User: The target is an acylphosphatase from Methanofollis, possibly one domain of it. Where does this nanobody sit on it?

Target sequence: MKTIRVRVTGKVQHVGFRACTRKIATTLGIGGAVRNLQNGTVEIDATGDDAVLEKFLGMIYTCPRVVIRDLEIEDLPLSRYAEFSICRETGQ

Starting nanobody: EVQLVESGGRLVRTGGSLRLSCAASGFTVGTNIMGWFRQAPGKEREVVAAIIDSRGNTWHADFVKGRFTISRDNAKNTVYLQMNSLKPEDTAVYYCAALVRLTPHRFRLYWGQGTQVTVSS

The two are predicted to dock like this:
């Protein structure tokens, strides 16, 4: 079990991507959070077993209307989450 | 150089079958996430099917379940889409896509140029 941070670049904001990501994560039992960043990218923190996280990553690019160009993955210290949530940006 | 070349698109009658191929070069299909997308005229591009992990697990959109099957042949470095029970609404340009590792921590989605599938009444 590990925690990863994924930075997603592409046509990924304002196209339903955060909602789709939450749905996939909840179905797979992954805890974490997803948020839009001010630079137009999406950041995902996800905790799960390696095999489940791999499946999660495969499934997020199947989200409708979303065009993922790049993924960047970073290992984080293990963090546990009760659920997978959508975080809103503060400010404009 | 990463390349994806789709082939096999043609005109078929409603109820027919067709197999699309996507030949890959510049990376190994067996270790990358691969998928088929389609775009009909005037519509947004949509995912049809995908190989979602390195073990070869697959996912299919609800609108094609039971009719389409994604598969791969690692020896030929090729991904396939078997399409059965075709309907006029399946008419679209079909694209192969691959999420290719550029560095240990970065992946990029690459697209083929597409192959036209037309399903007639």
């Amino acid at each position: 079990m590990k925690t990863i941070r994924v930075r997603v670049t592409g046509k990924v904001q304002h196209v339903g991507f955060r909602a789709c990501t939450r749905k996939i994560a909840t179905t797979l039992g992954i805890g974490g959070a997803v948020r839009n960043l001010q630079n137009g990218t999406v950041e995902i923190d996800a905790t799960g077993d390696d095999a489940v996280l791999e499946k999660f990553l495969g499934m997020i690019y199947t989200c409708p209307r979303v065009v993922i160009r790049d993924l960047e993955i970073e290992d984080l210290p293990l963090s546990r989450y009760a659920e997978f949530s959508i975080c809103r940006e503060t400010g404009q | 150089e990463v390349q994806l070349v789709e082939s096999g698109g043609r005109l078929v009658r409603t109820g027919g079958s067709l197999r699309l191929s996507c030949a890959a070069s510049g990376f190994t299909v067996g270790t990358n996430i691969m998928g088929w997308f389609r775009q009909a005229p005037g519509k947004e591009r949509e995912v049809v099917a995908a190989i979602i992990d390195s073990r070869g697990n697959t996912w299919h959109a609800d609108f094609v379940k039971g009719r389409f099957t994604i598969s791969r042949d690692n020896a030929k470095n090729t991904v396939y889409l078997q399409m059965n029970s075709l309907k006029p609404e399946d008419t679209a340009v079909y694209y192969c896509a691959a999420l290719v590792r550029l560095t240990p921590h970065r992946f990029r989605l690459y697209w083929g140029q597409g192959t036209q599938v037309t399903v007639s009444s």

Advisor: It covers a target helix, around Glu54 to Thr62, and a strand, Ile68 to Ile73. The binder's CDR1 and CDR2 meet the helix, while CDR3 pairs with the strand. Numbering is sequential along each chain, not by antibody convention. All structures and binding effects here are computed, not measured.

User: Does D53N+S54P make the nanobody a better or a worse binder?

Advisor: Neither; predicted binding is comparable, so the starting design stays. Both new CDR2 residues rest against target Glu54. Binder Ser54's hydrogen bonds to it disappear, as does binder Gly35's to target Tyr61, apparently at little net cost.

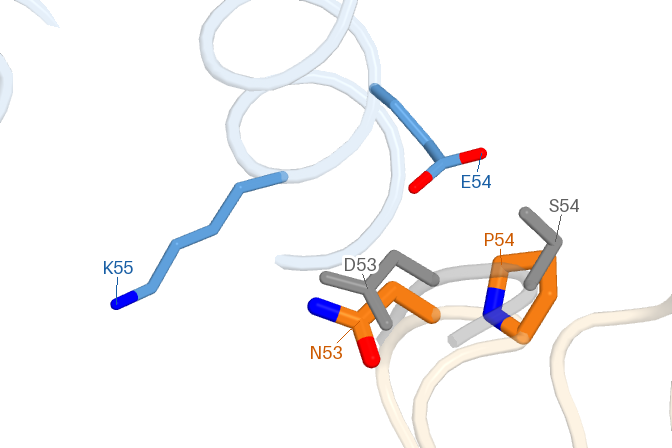
D53N+S54P near target Glu54 and Lys55, with old side chains gray, new ones orange and target residues blue. Each close-up shows one of several predicted models, with close polar atoms joined by dashes; the text counts only contacts that most of the models share.

User: Which way does I52K shift affinity?

Advisor: Downward, in the prediction. In CDR2, Ile52 lies against target Lys55, Gly58 and Met59. Lysine loses the Lys55 contact, perhaps through charge repulsion, and binder Gly35 loses its hydrogen bond.

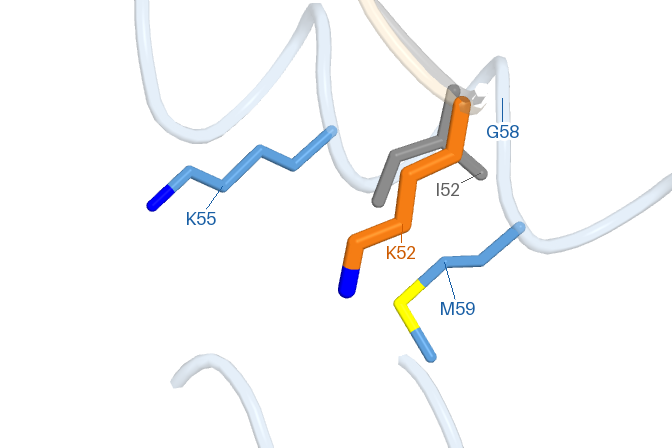
I52K beside target Lys55, Gly58 and Met59.

User: Does R55L cost us any binding?

Advisor: No, predicted binding holds. CDR2's Arg55 only grazes target Ala51 and leucine makes no lasting contact, so there seems little to lose.

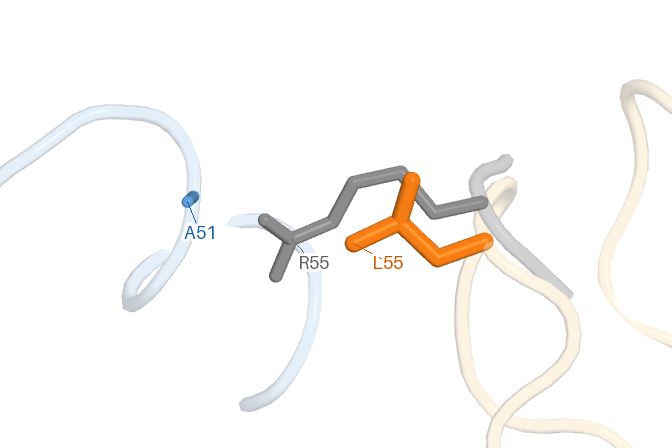
R55L beside target Ala51.

User: In what direction, if any, would M34F+L102K move binding?

Advisor: It is expected to stay put. CDR1 loses Met34's backbone hydrogen bond to target Tyr61, and CDR3 loses Leu102's faint contact with target Asp70. Neither new residue steadily engages the target.

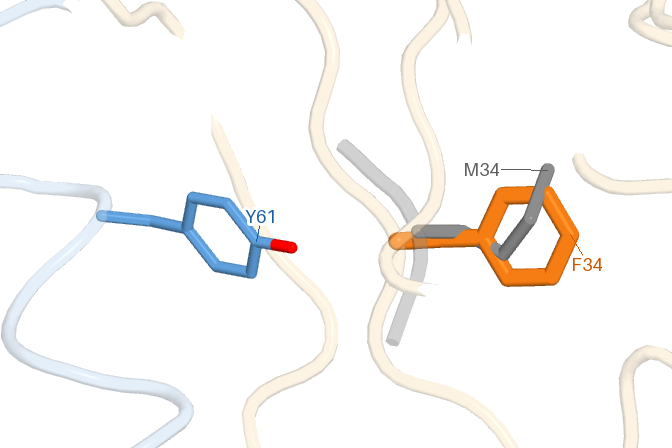
M34F beside target Tyr61.

User: Might I52D bind more poorly?

Advisor: Yes, far poorer binding is expected. The nanobody can no longer be placed reliably on the target. Burying a carboxylate where isoleucine covered target Gly58 and Met59 would probably strip away its water without compensation.

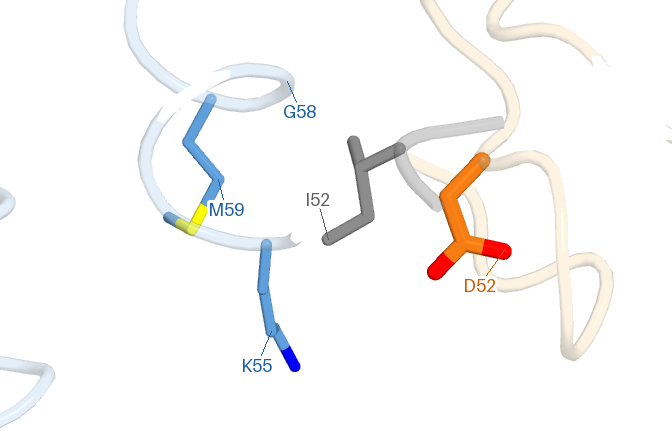
I52D with target Lys55, Gly58 and Met59.

User: If I52M+S54A were made, would binding suffer?

Advisor: Yes, modelled binding suffers. Binder Met52 keeps only target Gly58, Ala54 gives up serine's hydrogen bonds to target Glu54, and binder Gly35's bond also goes. A looser fit on the helix may be responsible, though the replacements' effects cannot be separated.

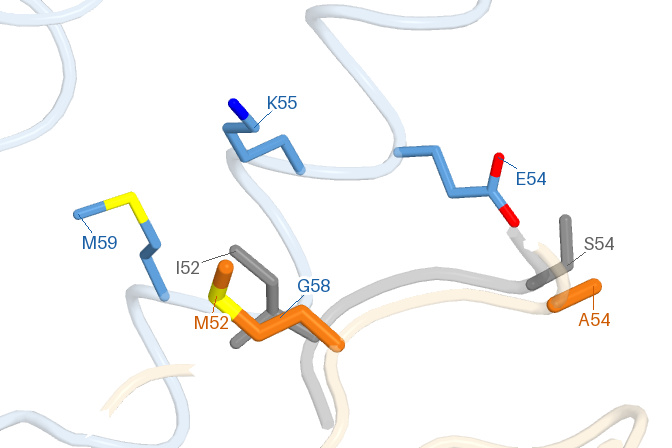
I52M+S54A near target Glu54, Lys55, Gly58 and Met59.

User: Is the binder better or worse with M34N?

Advisor: Better, by prediction, making this the best design so far. CDR1's Met34 had a backbone hydrogen bond to target Tyr61, which Asn34 merely brushes. The contacts do not explain the gain.

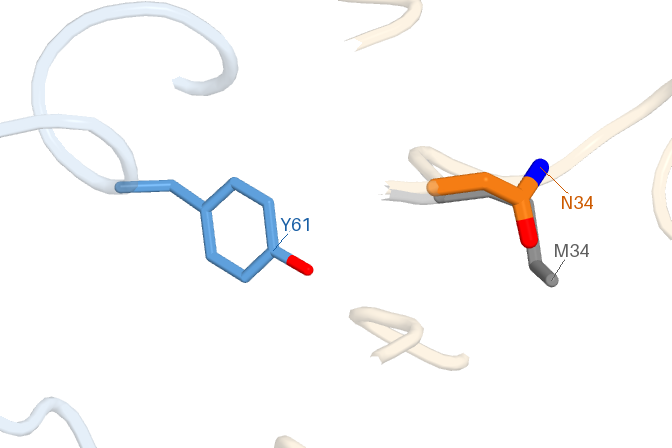
M34N beside target Tyr61.

User: Predict how adding I52F shifts affinity.

Advisor: Downward; computed affinity drops. Phenylalanine reaches the same target residues as isoleucine, but binder Ser54 loses its hydrogen bonds to target Glu54. The bulky ring may disturb how CDR2 sits.

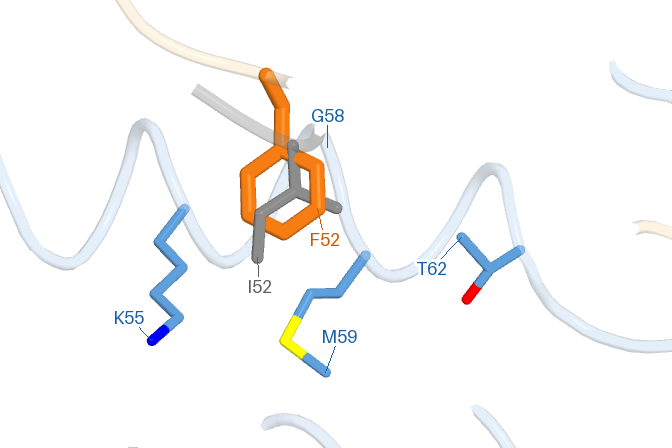
I52F among target Lys55, Gly58, Met59 and Thr62.

User: Does V29I+F107R cost anything in binding?

Advisor: No, it gains predicted binding, and both replacements are carried forward with M34N. In CDR3, Phe107 lay against target Leu71 and Ile73. Arg107 keeps Ile73, moves its backbone hydrogen bond there from Leu71, and forms a salt bridge with target Glu54.

The pose shifts, pairing binder Glu44 with target Lys11 while shedding some helix contacts. CDR1's position 29 has no stable contact before or after. The new charge pairs plausibly help, but neither replacement is tested alone.

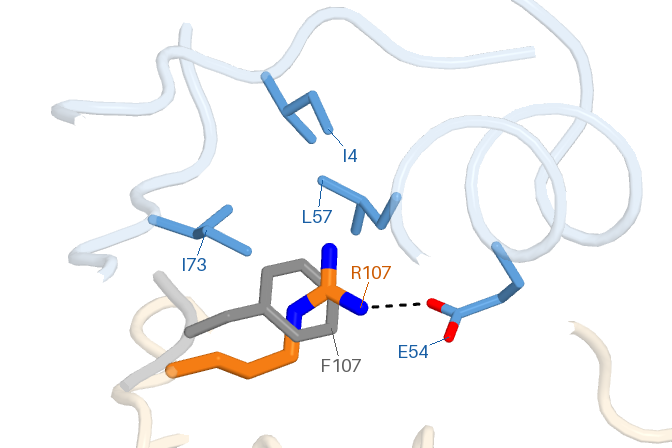
F107R near target Glu54, Leu57 and Ile73, with the old binder laid onto the new pose.

User: Where, if anywhere, would D53Y+R108G move binding?

Advisor: Sharply downward, in the model. Binder Tyr53 gains a contact with target Glu54, but CDR3's Arg108 had salt bridges to target Asp70 and Glu72, whereas glycine just skims target Leu71. Lost charge pairing and a floppier loop could outweigh the new contact.

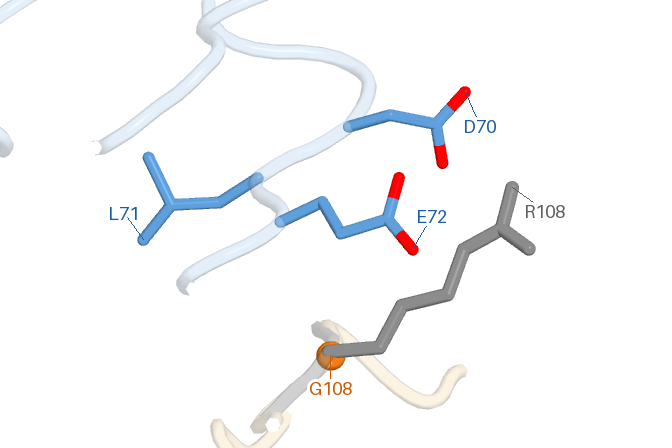
R108G beside target Asp70, Leu71 and Glu72.

User: Should we expect T31S+R55Y to bind more poorly?

Advisor: No, similar binding is predicted. Binder position 31 has no persistent contact either way, and Tyr55 adds only a glancing one with target Ala51. Neither replacement is kept.

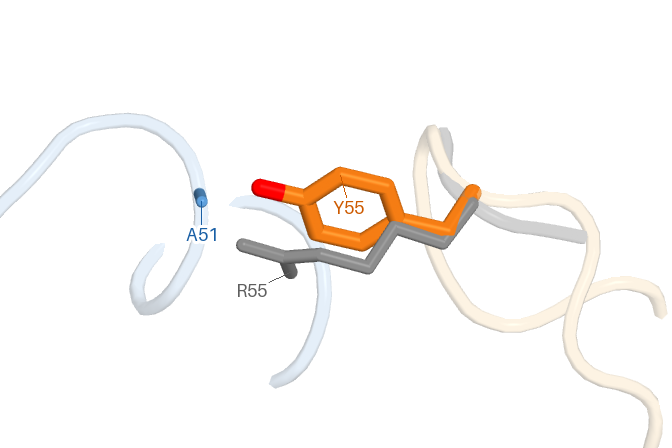
R55Y beside target Ala51.

User: Would binding suffer with R107K?

Advisor: Yes, it is predicted to suffer. Lysine preserves the backbone hydrogen bond and contact with target Ile73 but loses the salt bridge to target Glu54, although binder Ser54 gains a hydrogen bond there. Charge alone seems insufficient; arginine's reach and broad tip may matter.

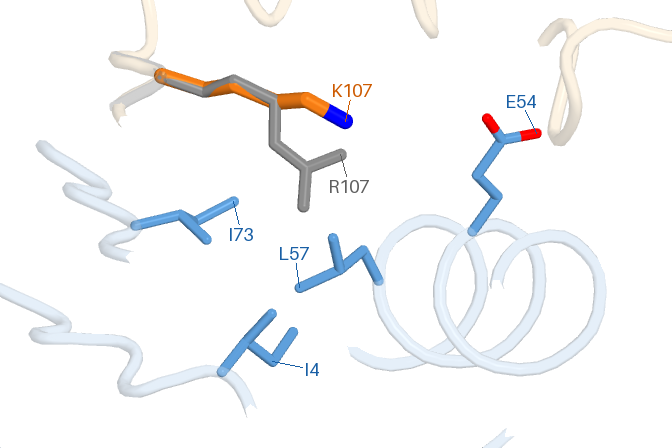
R107K near target Glu54, Leu57 and Ile73.

User: Does I52T+R108F give a better or a worse binder?

Advisor: A far worse one, by prediction. Binder Thr52 touches target Gly58 instead of Lys55. Binder Phe108 still meets target Glu72 but cannot form arginine's salt bridges, and binder His105 lets go of target Asp75. A new bridge from binder Arg106 to Glu72 apparently cannot compensate. Either replacement could contribute.

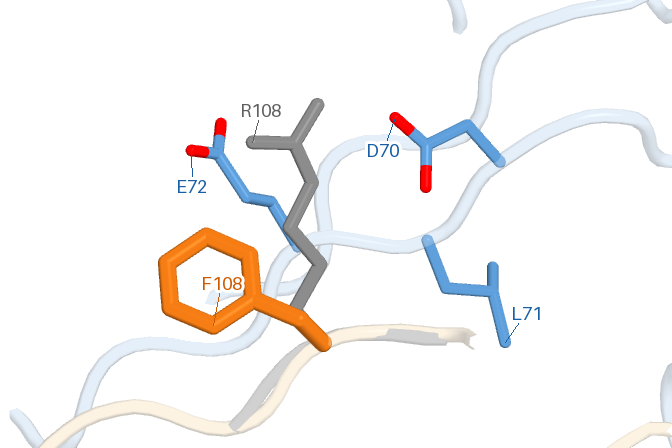
R108F beside target Asp70, Leu71 and Glu72.

User: In which direction does R107Y shift affinity?

Advisor: Predicted affinity falls. Tyrosine stays against target Ile73, but its backbone bonds to target Leu71 and the bridge to target Glu54 is gone. The shifted pose regains some helix contacts, loses others, and breaks binder Glu44's bridge to target Lys11. Lost charge pairing may explain the drop.

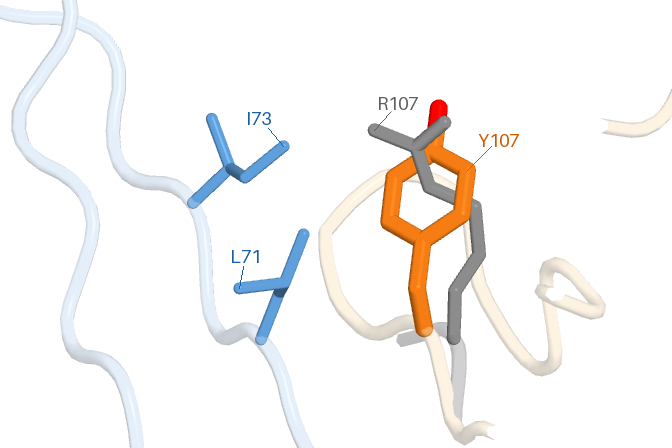
R107Y near target Leu71 and Ile73, with the old binder laid onto the new pose.

User: Is there a binding cost to R108M?

Advisor: Yes, modelled binding weakens. Methionine still lies against target Glu72 but bridges to neither it nor Asp70. Binder Arg106 picks up Glu72, while binder His105 loses its hydrogen bond to target Asp75. This lone replacement suggests that the acidic patch wants positive charge as well as length at 108.

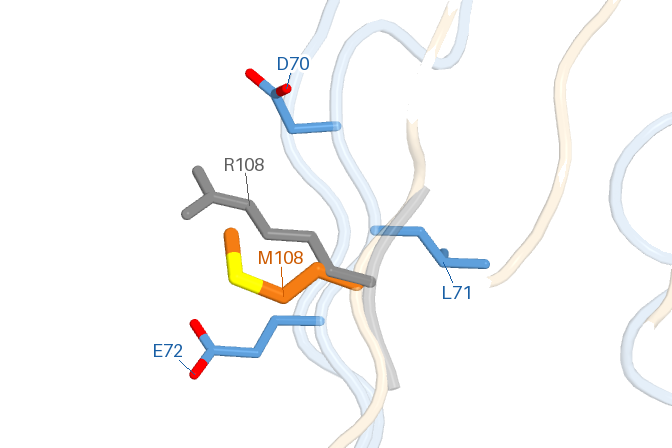
R108M beside target Asp70, Leu71 and Glu72.

User: Would R106S move binding either way?

Advisor: No, computed binding stays level, and arginine is retained. Either side chain at this CDR3 position makes only slight contact with target Ile73 and Glu74, which may explain the tolerance.

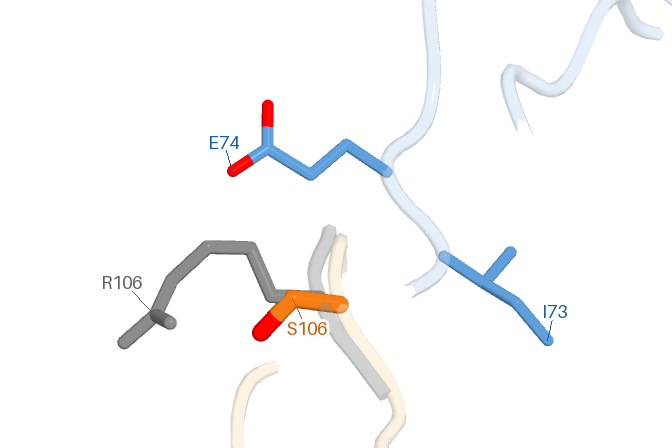
R106S beside target Ile73 and Glu74.

User: Might the L109N variant bind more poorly?

Advisor: No, it is expected to bind better and becomes the best design so far. CDR3's Leu109 rested against target Tyr61, Asp70 and Leu71. Asparagine hydrogen bonds to Tyr61 and the backbone of target Ile68, while its own backbone pairing moves from Leu71 to target Arg69. Its amide probably suits these polar groups at the strand's edge. The pose also shifts, restoring contacts with target Glu54, Met59 and Thr62 while giving up some along the strand.

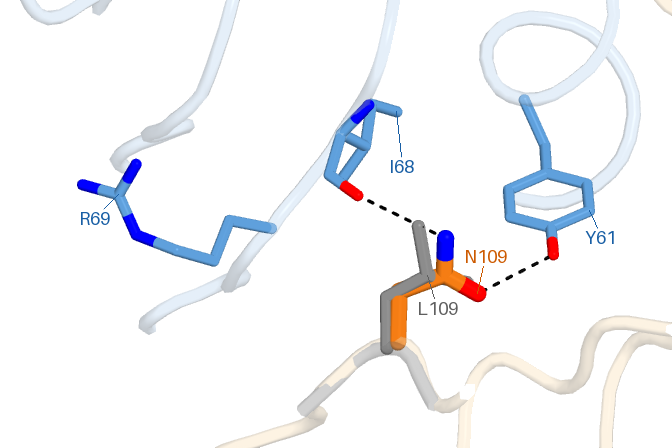
L109N near target Tyr61, Ile68 and Arg69, with the old binder laid onto the new pose.

User: Which design is best overall?

Advisor: The one carrying V29I+M34N+F107R+L109N. It is predicted to bind far better than the start, with a confidently modelled interface.

Final sequence: EVQLVESGGRLVRTGGSLRLSCAASGFTIGTNINGWFRQAPGKEREVVAAIIDSRGNTWHADFVKGRFTISRDNAKNTVYLQMNSLKPEDTAVYYCAALVRLTPHRRRNYWGQGTQVTVSS

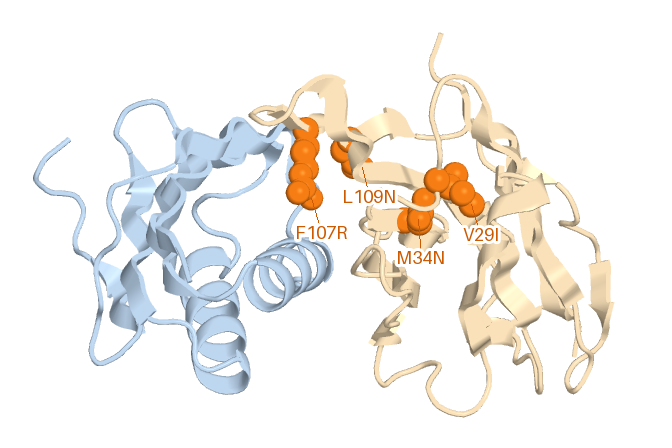
The final complex, with the target pale blue, the binder pale orange and side chains that differ from the start as orange spheres.

User: What does this target want from a binder?

Advisor: Along the target strand, the predictions favor CDR3 backbone pairing through positions 105, 107 and 109. They favor a positive Arg108 facing target Asp70, and a small amide at 109 for target Tyr61 and the Ile68 backbone. At 107, arginine is preferred to lysine or tyrosine, although its bridge to target Glu54 is absent from the final pose, so that bridge may not be the whole reason.

On the helix, they favor nonpolar cover: binder Ile52 over target Gly58 and Met59, binder Ile33, Phe37 and Leu99 around target Tyr61, and binder Val47 and Trp59 against target Thr62. Binder Glu44 pairs with target Lys11, and asparagine is favored at binder position 34 for unclear reasons.

Binder positions 55 and 106 look tolerant. The predictions argue against a charge or a bulky ring at 52, and against removing the positive charge at 108.